Engineer: The target is ribosome-associated translation inhibitor RaiA: MQVPLEITFRGLPHSDAVEGKIREKTAKLEQLCDSIISCKVVVEAEHHHQHQGNLFHVRIDLSVPQKQIVVSRDHHDKQAHEDVYVALRDAFDAAKRQLEAYIHR

The starting minibinder is: PSEEEIEALKKKARRMEKVYDKMDREQDKLLSVAFRLEMLIHKAKKESPVLFKKYTKAYKAQKKIIDRYTAKFQRFNNRLEAVKKKIQ

The two are predicted to dock like this:
């Protein structure tokens, strides 16, 4: 899949495995819609006050003709996850729903 | 293809999408183990050469498991996409 993809890690070290999963998820979106221009993904770790572990948030900016699809952390609507792959799944599921709505506009 | 054939393909694709989701969740479980090992390796890097070596060895073993499963998952996805292509 050949959509330009930018991946940024904030508050955690680079992970080849997380990057690989993001590439898989983006490729799946590209199979759904062949007009995607670009994709940016930010994976962020948020530390607990008690240092019991990290919570993870994922932001996706998906550029399509005449529209930016943004899936972002919303403090009121989305819980942080202790598992980065759950955060990725939730974010990409939301991106897929918005992309499907865009396709059927 | 006939309307009956297209509907049968759609039913098959819906069943395969459920299997795809199960495989994707299974892959996430394998990946989560590797992710925890990556964090442990990062912490051990300059603090404990013994733990660094131990976690690095475990990570390499986990990576092999992930690679084999990922190949299986990709082959399944290829079959699913072929079914979906027949539907147009």
């Amino acid at each position: 899949m050949q959509v330009p993809l930018e991946i940024t890690f904030r508050g955690l070290p680079h992970s080849d495995a997380v990057e690989g999963k993001i590439r898989e998820k983006t490729a799946k979106l590209e199979q759904l819609c062949d007009s995607i221009i670009s994709c940016k993904v930010v994976v962020e770790a948020e530390h607990h006050h008690q240092h019991q572990g990290n919570l993870f948030h994922v932001r996706i900016d998906l550029s399509v003709p005449q529209k930016q699809i943004v899936v972002s952390r919303d403090h009121h609507d989305k819980q942080a996850h202790e598992d980065v792959y759950v955060a990725l799944r939730d974010a990409f599921d939301a991106a897929k729903r918005q992309l499907e709505a865009y396709i059927h506009r | 293809p006939s309307e009956e054939e297209i509907e049968a393909l759609k039913k098959k694709a819906r069943r395969m999408e459920k299997v795809y989701d199960k495989m994707d969740r299974e892959q996430d479980k394998l990946l989560s183990v590797a992710f925890r090992l990556e964090m442990l390796i990062h912490k051990a890097k300059k603090e404990s050469p013994v733990l660094f070596k131990k976690y690095t060895k475990a990570y390499k073993a986990q990576k092999k498991i992930i690679d084999r499963y990922t190949a299986k998952f990709q082959r399944f996805n290829n079959r699913l996409e072929a079914v979906k292509k027949k539907i147009q």

Analyst: Every structure and outcome here is a prediction, and none of these binders has been made or tested.

Engineer: What does Phe73Arg do in the binder's second helix?

Analyst: It is predicted to be neutral. Phe73 only grazes the target's Glu24. Arginine forms a salt bridge with that glutamate but also sits near the target's positive Lys21, while binder Glu81 loses its contacts with target Lys28 and Gln31. The gain and the costs may cancel, and Phe73 stays.

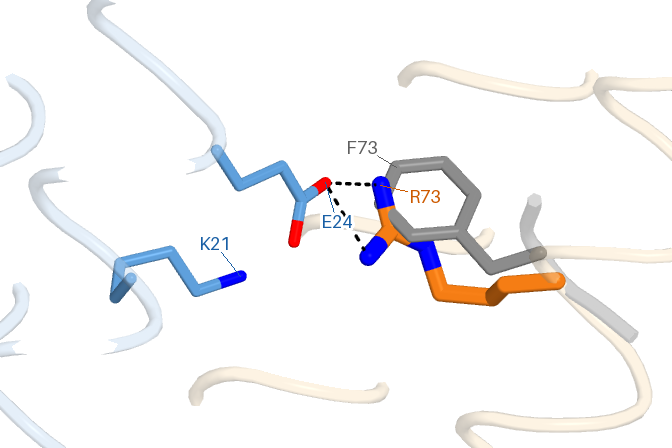
Phe73Arg near target Lys21 and Glu24, with the old side chain in gray, the new one in orange and target residues in blue. Throughout, dashed lines are the polar contacts of just the one model drawn; only those that persist from model to model count as bonds in the text.

Engineer: What about Asp28Thr, in the first helix?

Analyst: Predicted binding is weaker. Asp28 forms salt bridges with the target's Lys21 and Arg89 and rests against its Tyr85. Threonine keeps the tyrosine contact but engages neither basic residue, which probably accounts for the drop. The starting design remains the best so far.

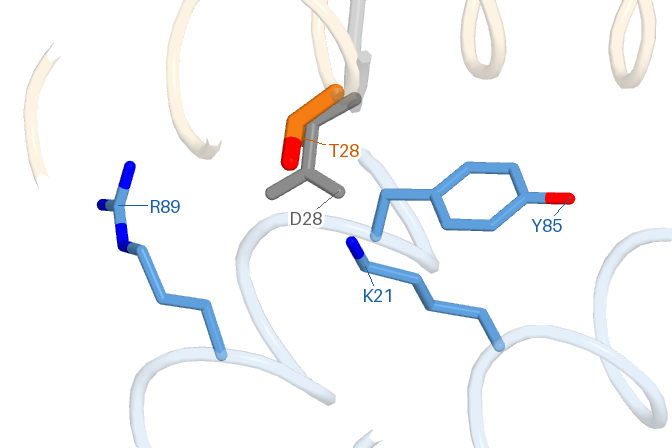
Asp28Thr with target Lys21, Tyr85 and Arg89.

Engineer: How does Asp24Tyr fare, one turn earlier?

Analyst: The predicted effect is strongly negative. Asp24 pairs with the target's Lys21, Lys25 and Arg89, and also has a backbone hydrogen bond with that arginine. The tyrosine mutant cannot be placed reliably, so its contacts are unknown. A bulky, uncharged ring is plausibly a poor replacement for a small acid among these positive charges, and Asp24 is kept.

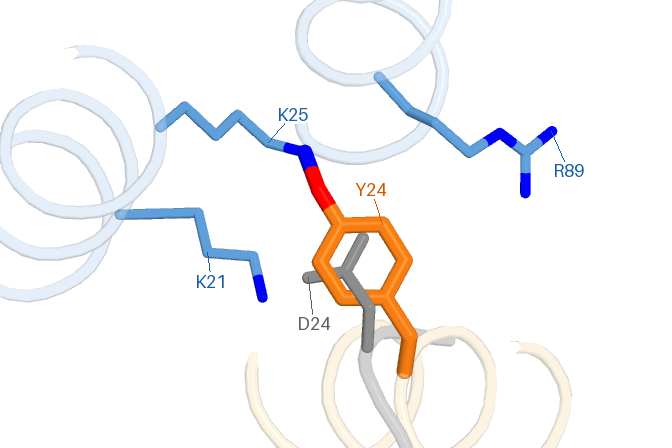
Asp24Tyr with target Lys21, Lys25 and Arg89.

Engineer: And Gln27Glu, on the same helix?

Analyst: It is predicted to be beneficial, and this mutant becomes the best design so far. Gln27 hydrogen bonds to the target's Lys21 and Glu24. Glutamate, similar in shape, makes a salt bridge with Lys21, which may outweigh having the negative Glu24 close by.

Other contacts shift too, and could contribute. Binder Glu17 pairs with target Lys28, and binder Glu81 and Lys84 hydrogen bond to target Gln31, though Glu81 stops packing against it. The hydrogen bonds from binder Glu38 to target Ser15 and from binder Asn77 to target Lys28 disappear.

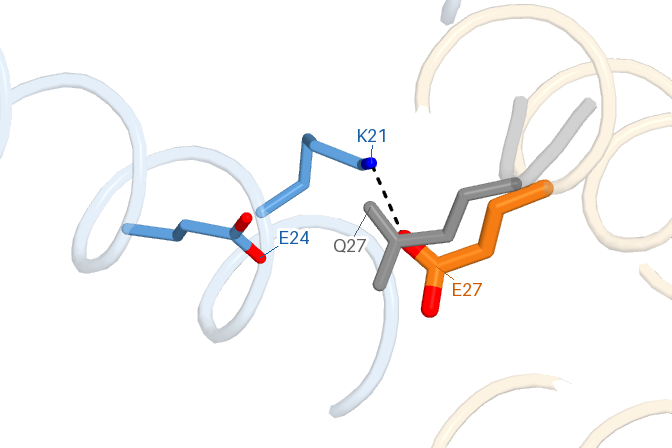
Gln27Glu beside target Lys21 and Glu24.

Engineer: With Glu27 in place, what does Phe35Asn do farther along the first helix?

Analyst: Predicted binding is much weaker. Phe35 nestles against a hydrophobic patch made of the target's Leu12, Val18, Phe56 and Val84. The smaller, polar asparagine merely brushes target Asp83, Val84 and Tyr85, and binder Asp28 loses its packing against Tyr85. Leaving the patch uncovered is the likely cost, so Phe35 stays.

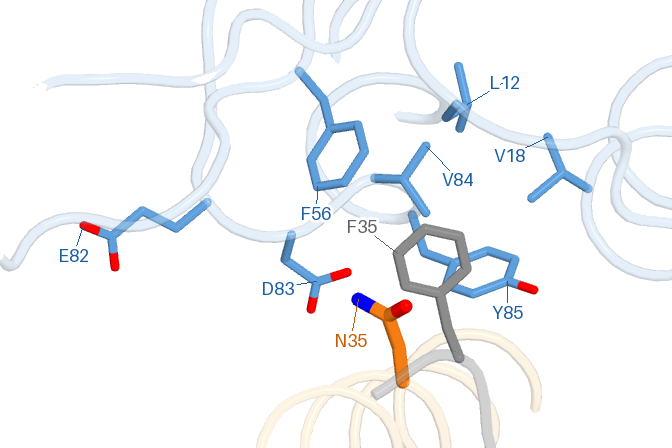
Phe35Asn among target Leu12, Val18, Phe56, Asp83, Val84 and Tyr85.

Engineer: What about Phe35Asp?

Analyst: The predicted effect is negative, though less so than with asparagine. Aspartate also gives up the hydrophobic packing, making only light contact with target Val84 and Tyr85. Meanwhile, target Lys21 gains a backbone hydrogen bond with binder Asp24 and packing with binder Glu27. Those might soften the loss, but the substitution is not kept.

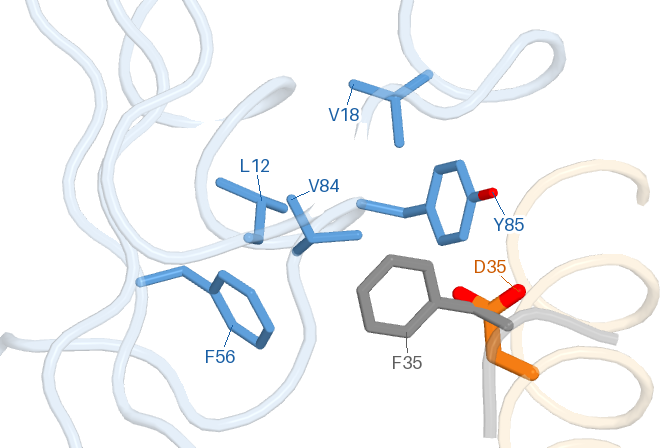
Phe35Asp among target Leu12, Val18, Phe56, Val84 and Tyr85.

Engineer: How does Asp28Thr behave now that the binder carries Glu27?

Analyst: Here it is predicted to be strongly deleterious. Threonine again keeps the contact with target Tyr85 and loses the salt bridges to Lys21 and Arg89. This time binder Asp24 also lets go of Arg89. Binder Phe35 gains packing against Tyr85, and binder Arg25 no longer crowds the like-charged Arg89, but these apparently do not compensate. Asp28 is retained.

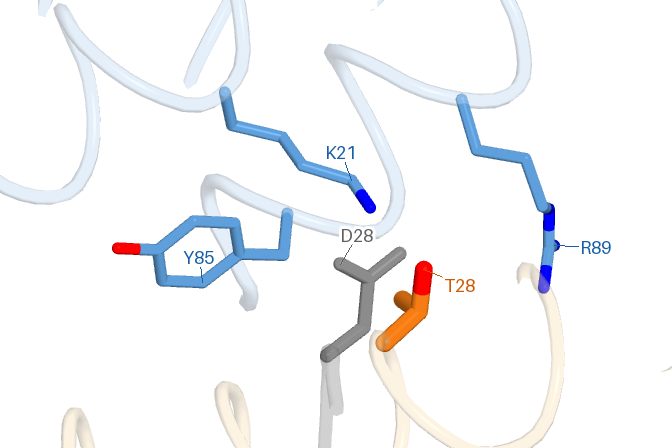
Asp28Thr in the Glu27 design, with target Lys21, Tyr85 and Arg89.

Engineer: What happens with Leu31Gly, in the first helix?

Analyst: Predicted binding is stronger, so the best design so far now carries Gln27Glu/Leu31Gly. Leu31 lies against the target's Tyr85, whereas glycine makes a backbone hydrogen bond to it. Binder Ser32 now packs against Tyr85 as well, and target Ser15 gains packing from binder Phe35 and a hydrogen bond from binder Glu38. Farther off, binder Glu17 loses its salt bridge to target Lys28, and binder Glu81 and Lys84 lose their hydrogen bonds to target Gln31.

Glycine usually destabilizes a helix, but removing the side chain here may let this stretch settle closer to the target.

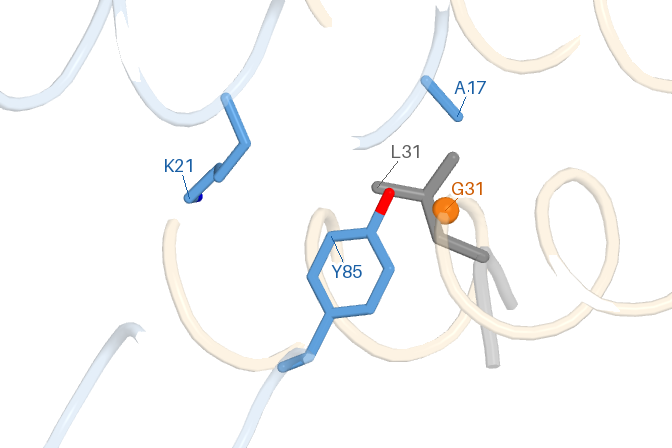
Leu31Gly near target Ala17, Lys21 and Tyr85.

Engineer: On that design, what is the effect of Asp28Leu?

Analyst: The predicted effect is strongly negative, and aspartate stays. Leucine packs against the target's Lys21, Tyr85 and Arg89 but cannot replace the salt bridges. Binder Asp24 loses its pairing with Arg89 and binder Gly31 its hydrogen bond to Tyr85, although binder Phe35 gains contact with that ring. Hydrophobic contact seems a poor substitute for a polar partner beside these charges.

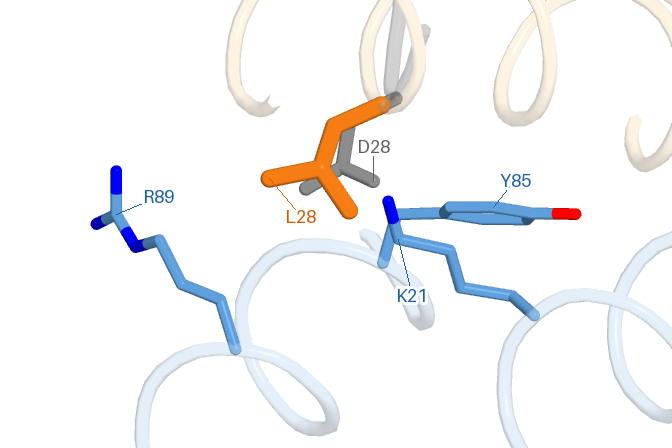
Asp28Leu with target Lys21, Tyr85 and Arg89.

Engineer: How does Phe35Trp compare with the best design so far?

Analyst: Its predicted binding is far weaker. Tryptophan still reaches the target's Val18, Phe56 and Val84, but lacks phenylalanine's contacts with Leu12 and Ser15. The larger ring probably fits the patch less well, which suggests that shape matters along with hydrophobicity. Phe35 is kept.

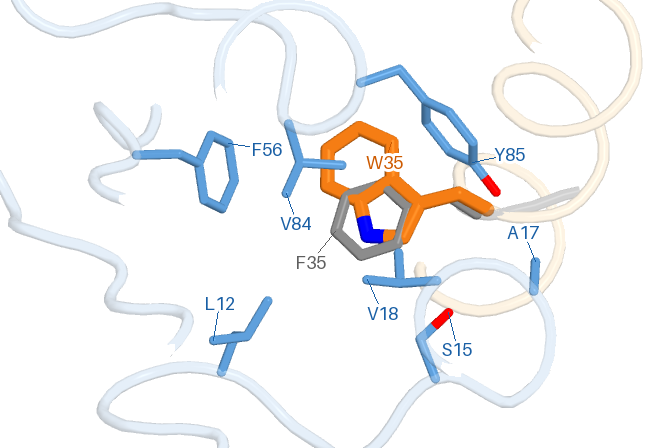
Phe35Trp among target Leu12, Ser15, Val18, Phe56 and Val84.

Engineer: What does Asn77Asp do in the second helix?

Analyst: Predicted binding is about the same. Asn77 hydrogen bonds to the target's Lys28 and Gln31. Aspartate keeps the bond to Gln31 and turns the Lys28 contact into a salt bridge. The added charge brings no evident advantage, so it is not carried forward.

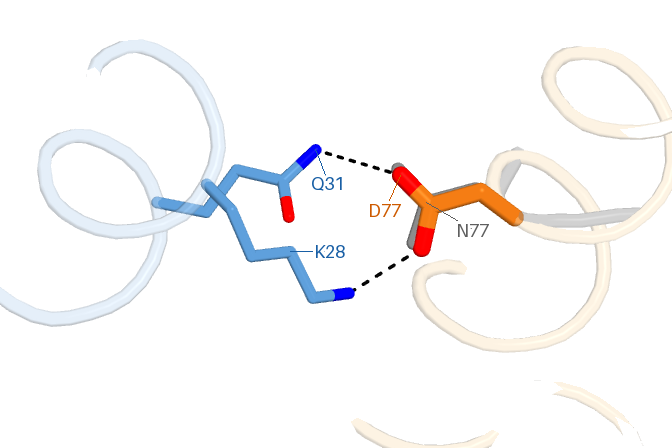
Asn77Asp beside target Lys28 and Gln31.

Engineer: Back on the first helix, what about Asp28Ser?

Analyst: It is predicted to be neutral, and the design keeps Asp28. Serine gives up the salt bridges to target Lys21 and Arg89, and binder Asp24 loses its own to Arg89. However, serine hydrogen bonds to Lys21 and still rests against target Tyr85.

A charge at position 28 therefore seems dispensable, at least in this design. What aspartate and serine share, and threonine and leucine lack in these models, is a polar bond to Lys21.

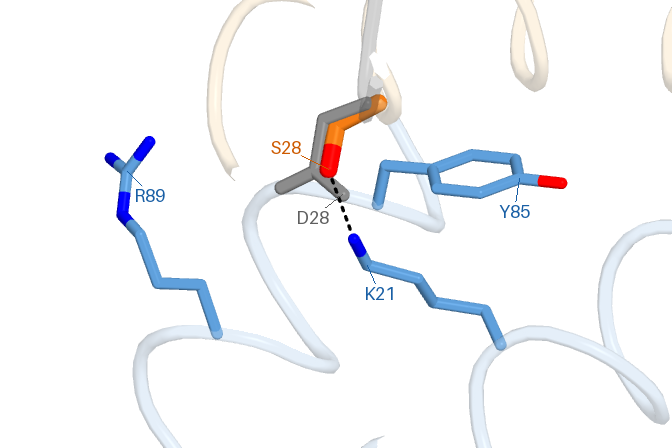
Asp28Ser with target Lys21, Tyr85 and Arg89.

Engineer: What comes of Asn77Gly?

Analyst: There is essentially no predicted effect. Glycine loses the hydrogen bonds to target Lys28 and Gln31 and makes no lasting contact of its own, while binder Asp21 gains a salt bridge to target Arg89. Either the asparagine's bonds matter little or the new pair offsets them. Asn77 stays.

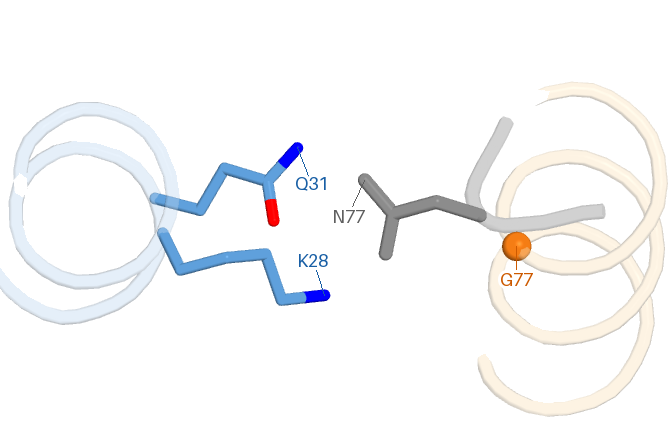
Asn77Gly beside target Lys28 and Gln31.

Engineer: And Glu38Gln, in the first helix?

Analyst: That substitution is predicted to be deleterious. Glu38 packs against and hydrogen bonds to the target's Ser15, and bonds to the backbone of its Asp16 and Ala17, despite the nearby charge of Asp16. Glutamine bonds to the backbone of target His14 instead. Target Asp16 and Ala17 begin a helix, where exposed backbone NH groups tend to favor a negative partner, and that may explain the preference.

Binder Gly31 and Ser32 also lose contacts with target Tyr85, as does binder Phe35 with Ser15. New bonds from binder Glu17, Asp21 and Asp24 to target Lys28, Arg89 and Lys21, respectively, do not appear to make up for this. Glu38 is retained.

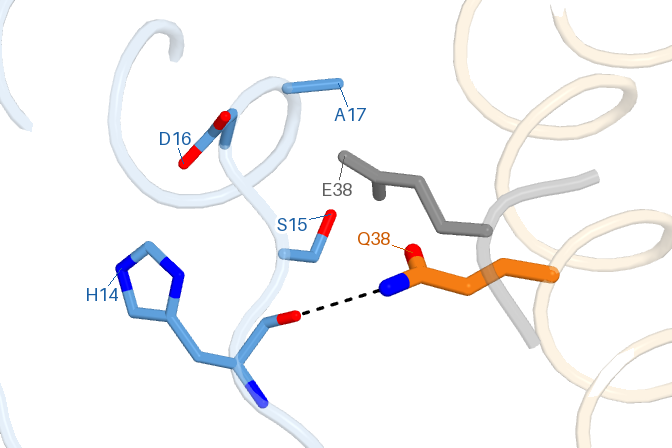
Glu38Gln near target His14, Ser15, Asp16 and Ala17.

Engineer: How does Phe73His fare in the second helix?

Analyst: The predicted effect is neutral. In the best design so far, Phe73 leans against the target's Glu24. Histidine hydrogen bonds to it instead, and binder Ser32 loses its packing against target Tyr85. Either kind of contact with Glu24 seems acceptable, and Phe73 remains.

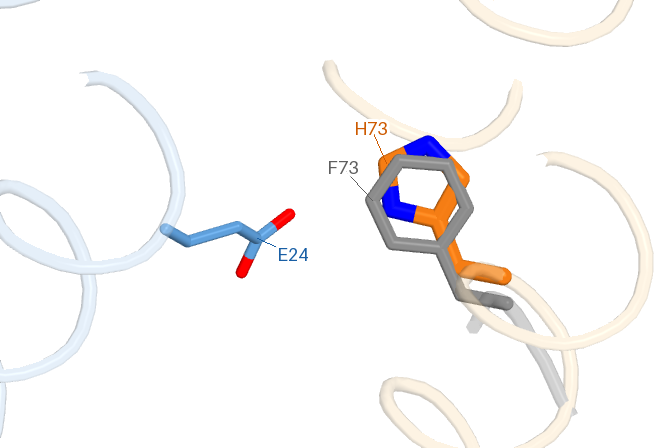
Phe73His beside target Glu24.

Engineer: What about Leu80Ile, farther along that helix?

Analyst: Predicted binding hardly changes, so Leu80 stays. Leucine only skims the target's Lys28, and isoleucine has no persistent target contact. Lys28 trades its salt bridge with binder Glu81 for one with binder Glu17, which may be an even exchange.

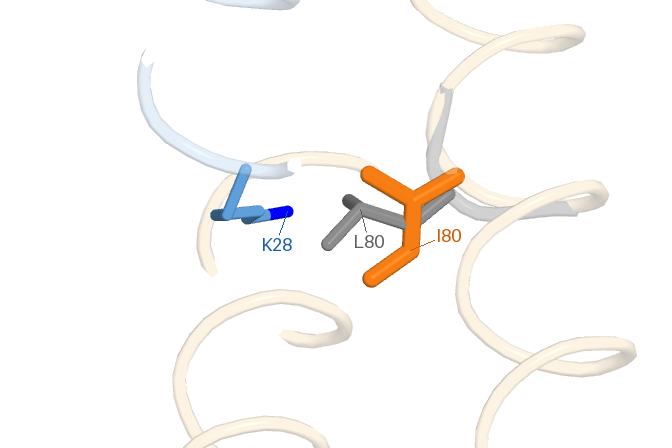
Leu80Ile near target Lys28.

Engineer: What does Lys84Leu do, one turn on?

Analyst: It is predicted to be neutral. Binder Lys84 sits near the target's Lys28, another positive charge. Leucine removes that pairing without making a stable contact, and binder Asp21 gains a salt bridge to target Arg89. Any repulsion between the flexible lysines is probably mild, and the substitution is not kept.

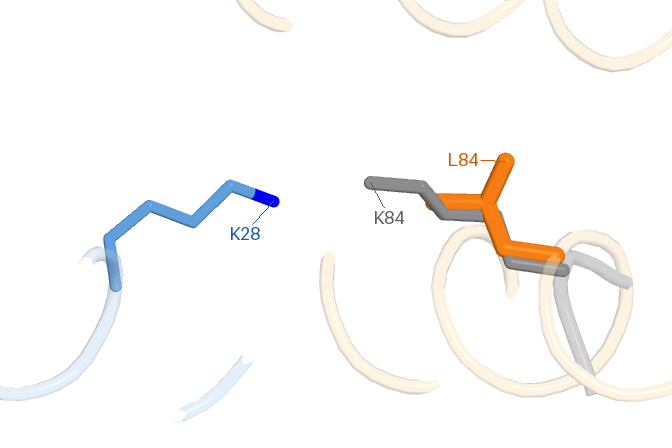
Lys84Leu near target Lys28.

Engineer: Which design is best overall?

Analyst: The Gln27Glu/Leu31Gly mutant, which has much stronger predicted binding than the starting design and a confidently modelled interface. Its sequence is: PSEEEIEALKKKARRMEKVYDKMDREEDKLGSVAFRLEMLIHKAKKESPVLFKKYTKAYKAQKKIIDRYTAKFQRFNNRLEAVKKKIQ

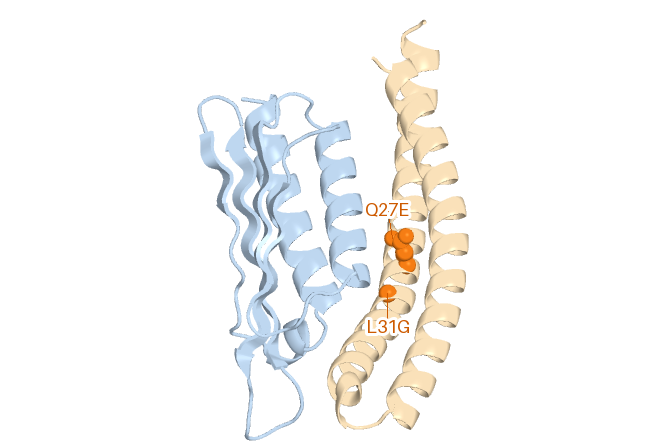
The final complex, with the target in pale blue, the binder in pale orange and Gln27Glu/Leu31Gly marked as orange spheres.

Engineer: What does this target want from a binder?

Analyst: The predictions favor an interface carried by the binder's first helix. At one end, acidic side chains face the target's Lys21, Lys25 and Arg89: aspartate at 24, glutamate at 27 and aspartate at 28, where serine also serves when it bonds to Lys21. In the middle, glycine is favored over leucine at 31, apparently letting the backbone approach target Tyr85. Beyond that, phenylalanine at 35 covers the target's Leu12, Val18, Phe56 and Val84, and glutamate at 38 meets its Ser15 and the adjoining backbone.

The predictions argue against tyrosine at 24, threonine or leucine at 28, small polar residues or tryptophan at 35, and glutamine at 38. On the second helix, positions 73, 77, 80 and 84 tolerate the substitutions tried, but none of those improves predicted binding.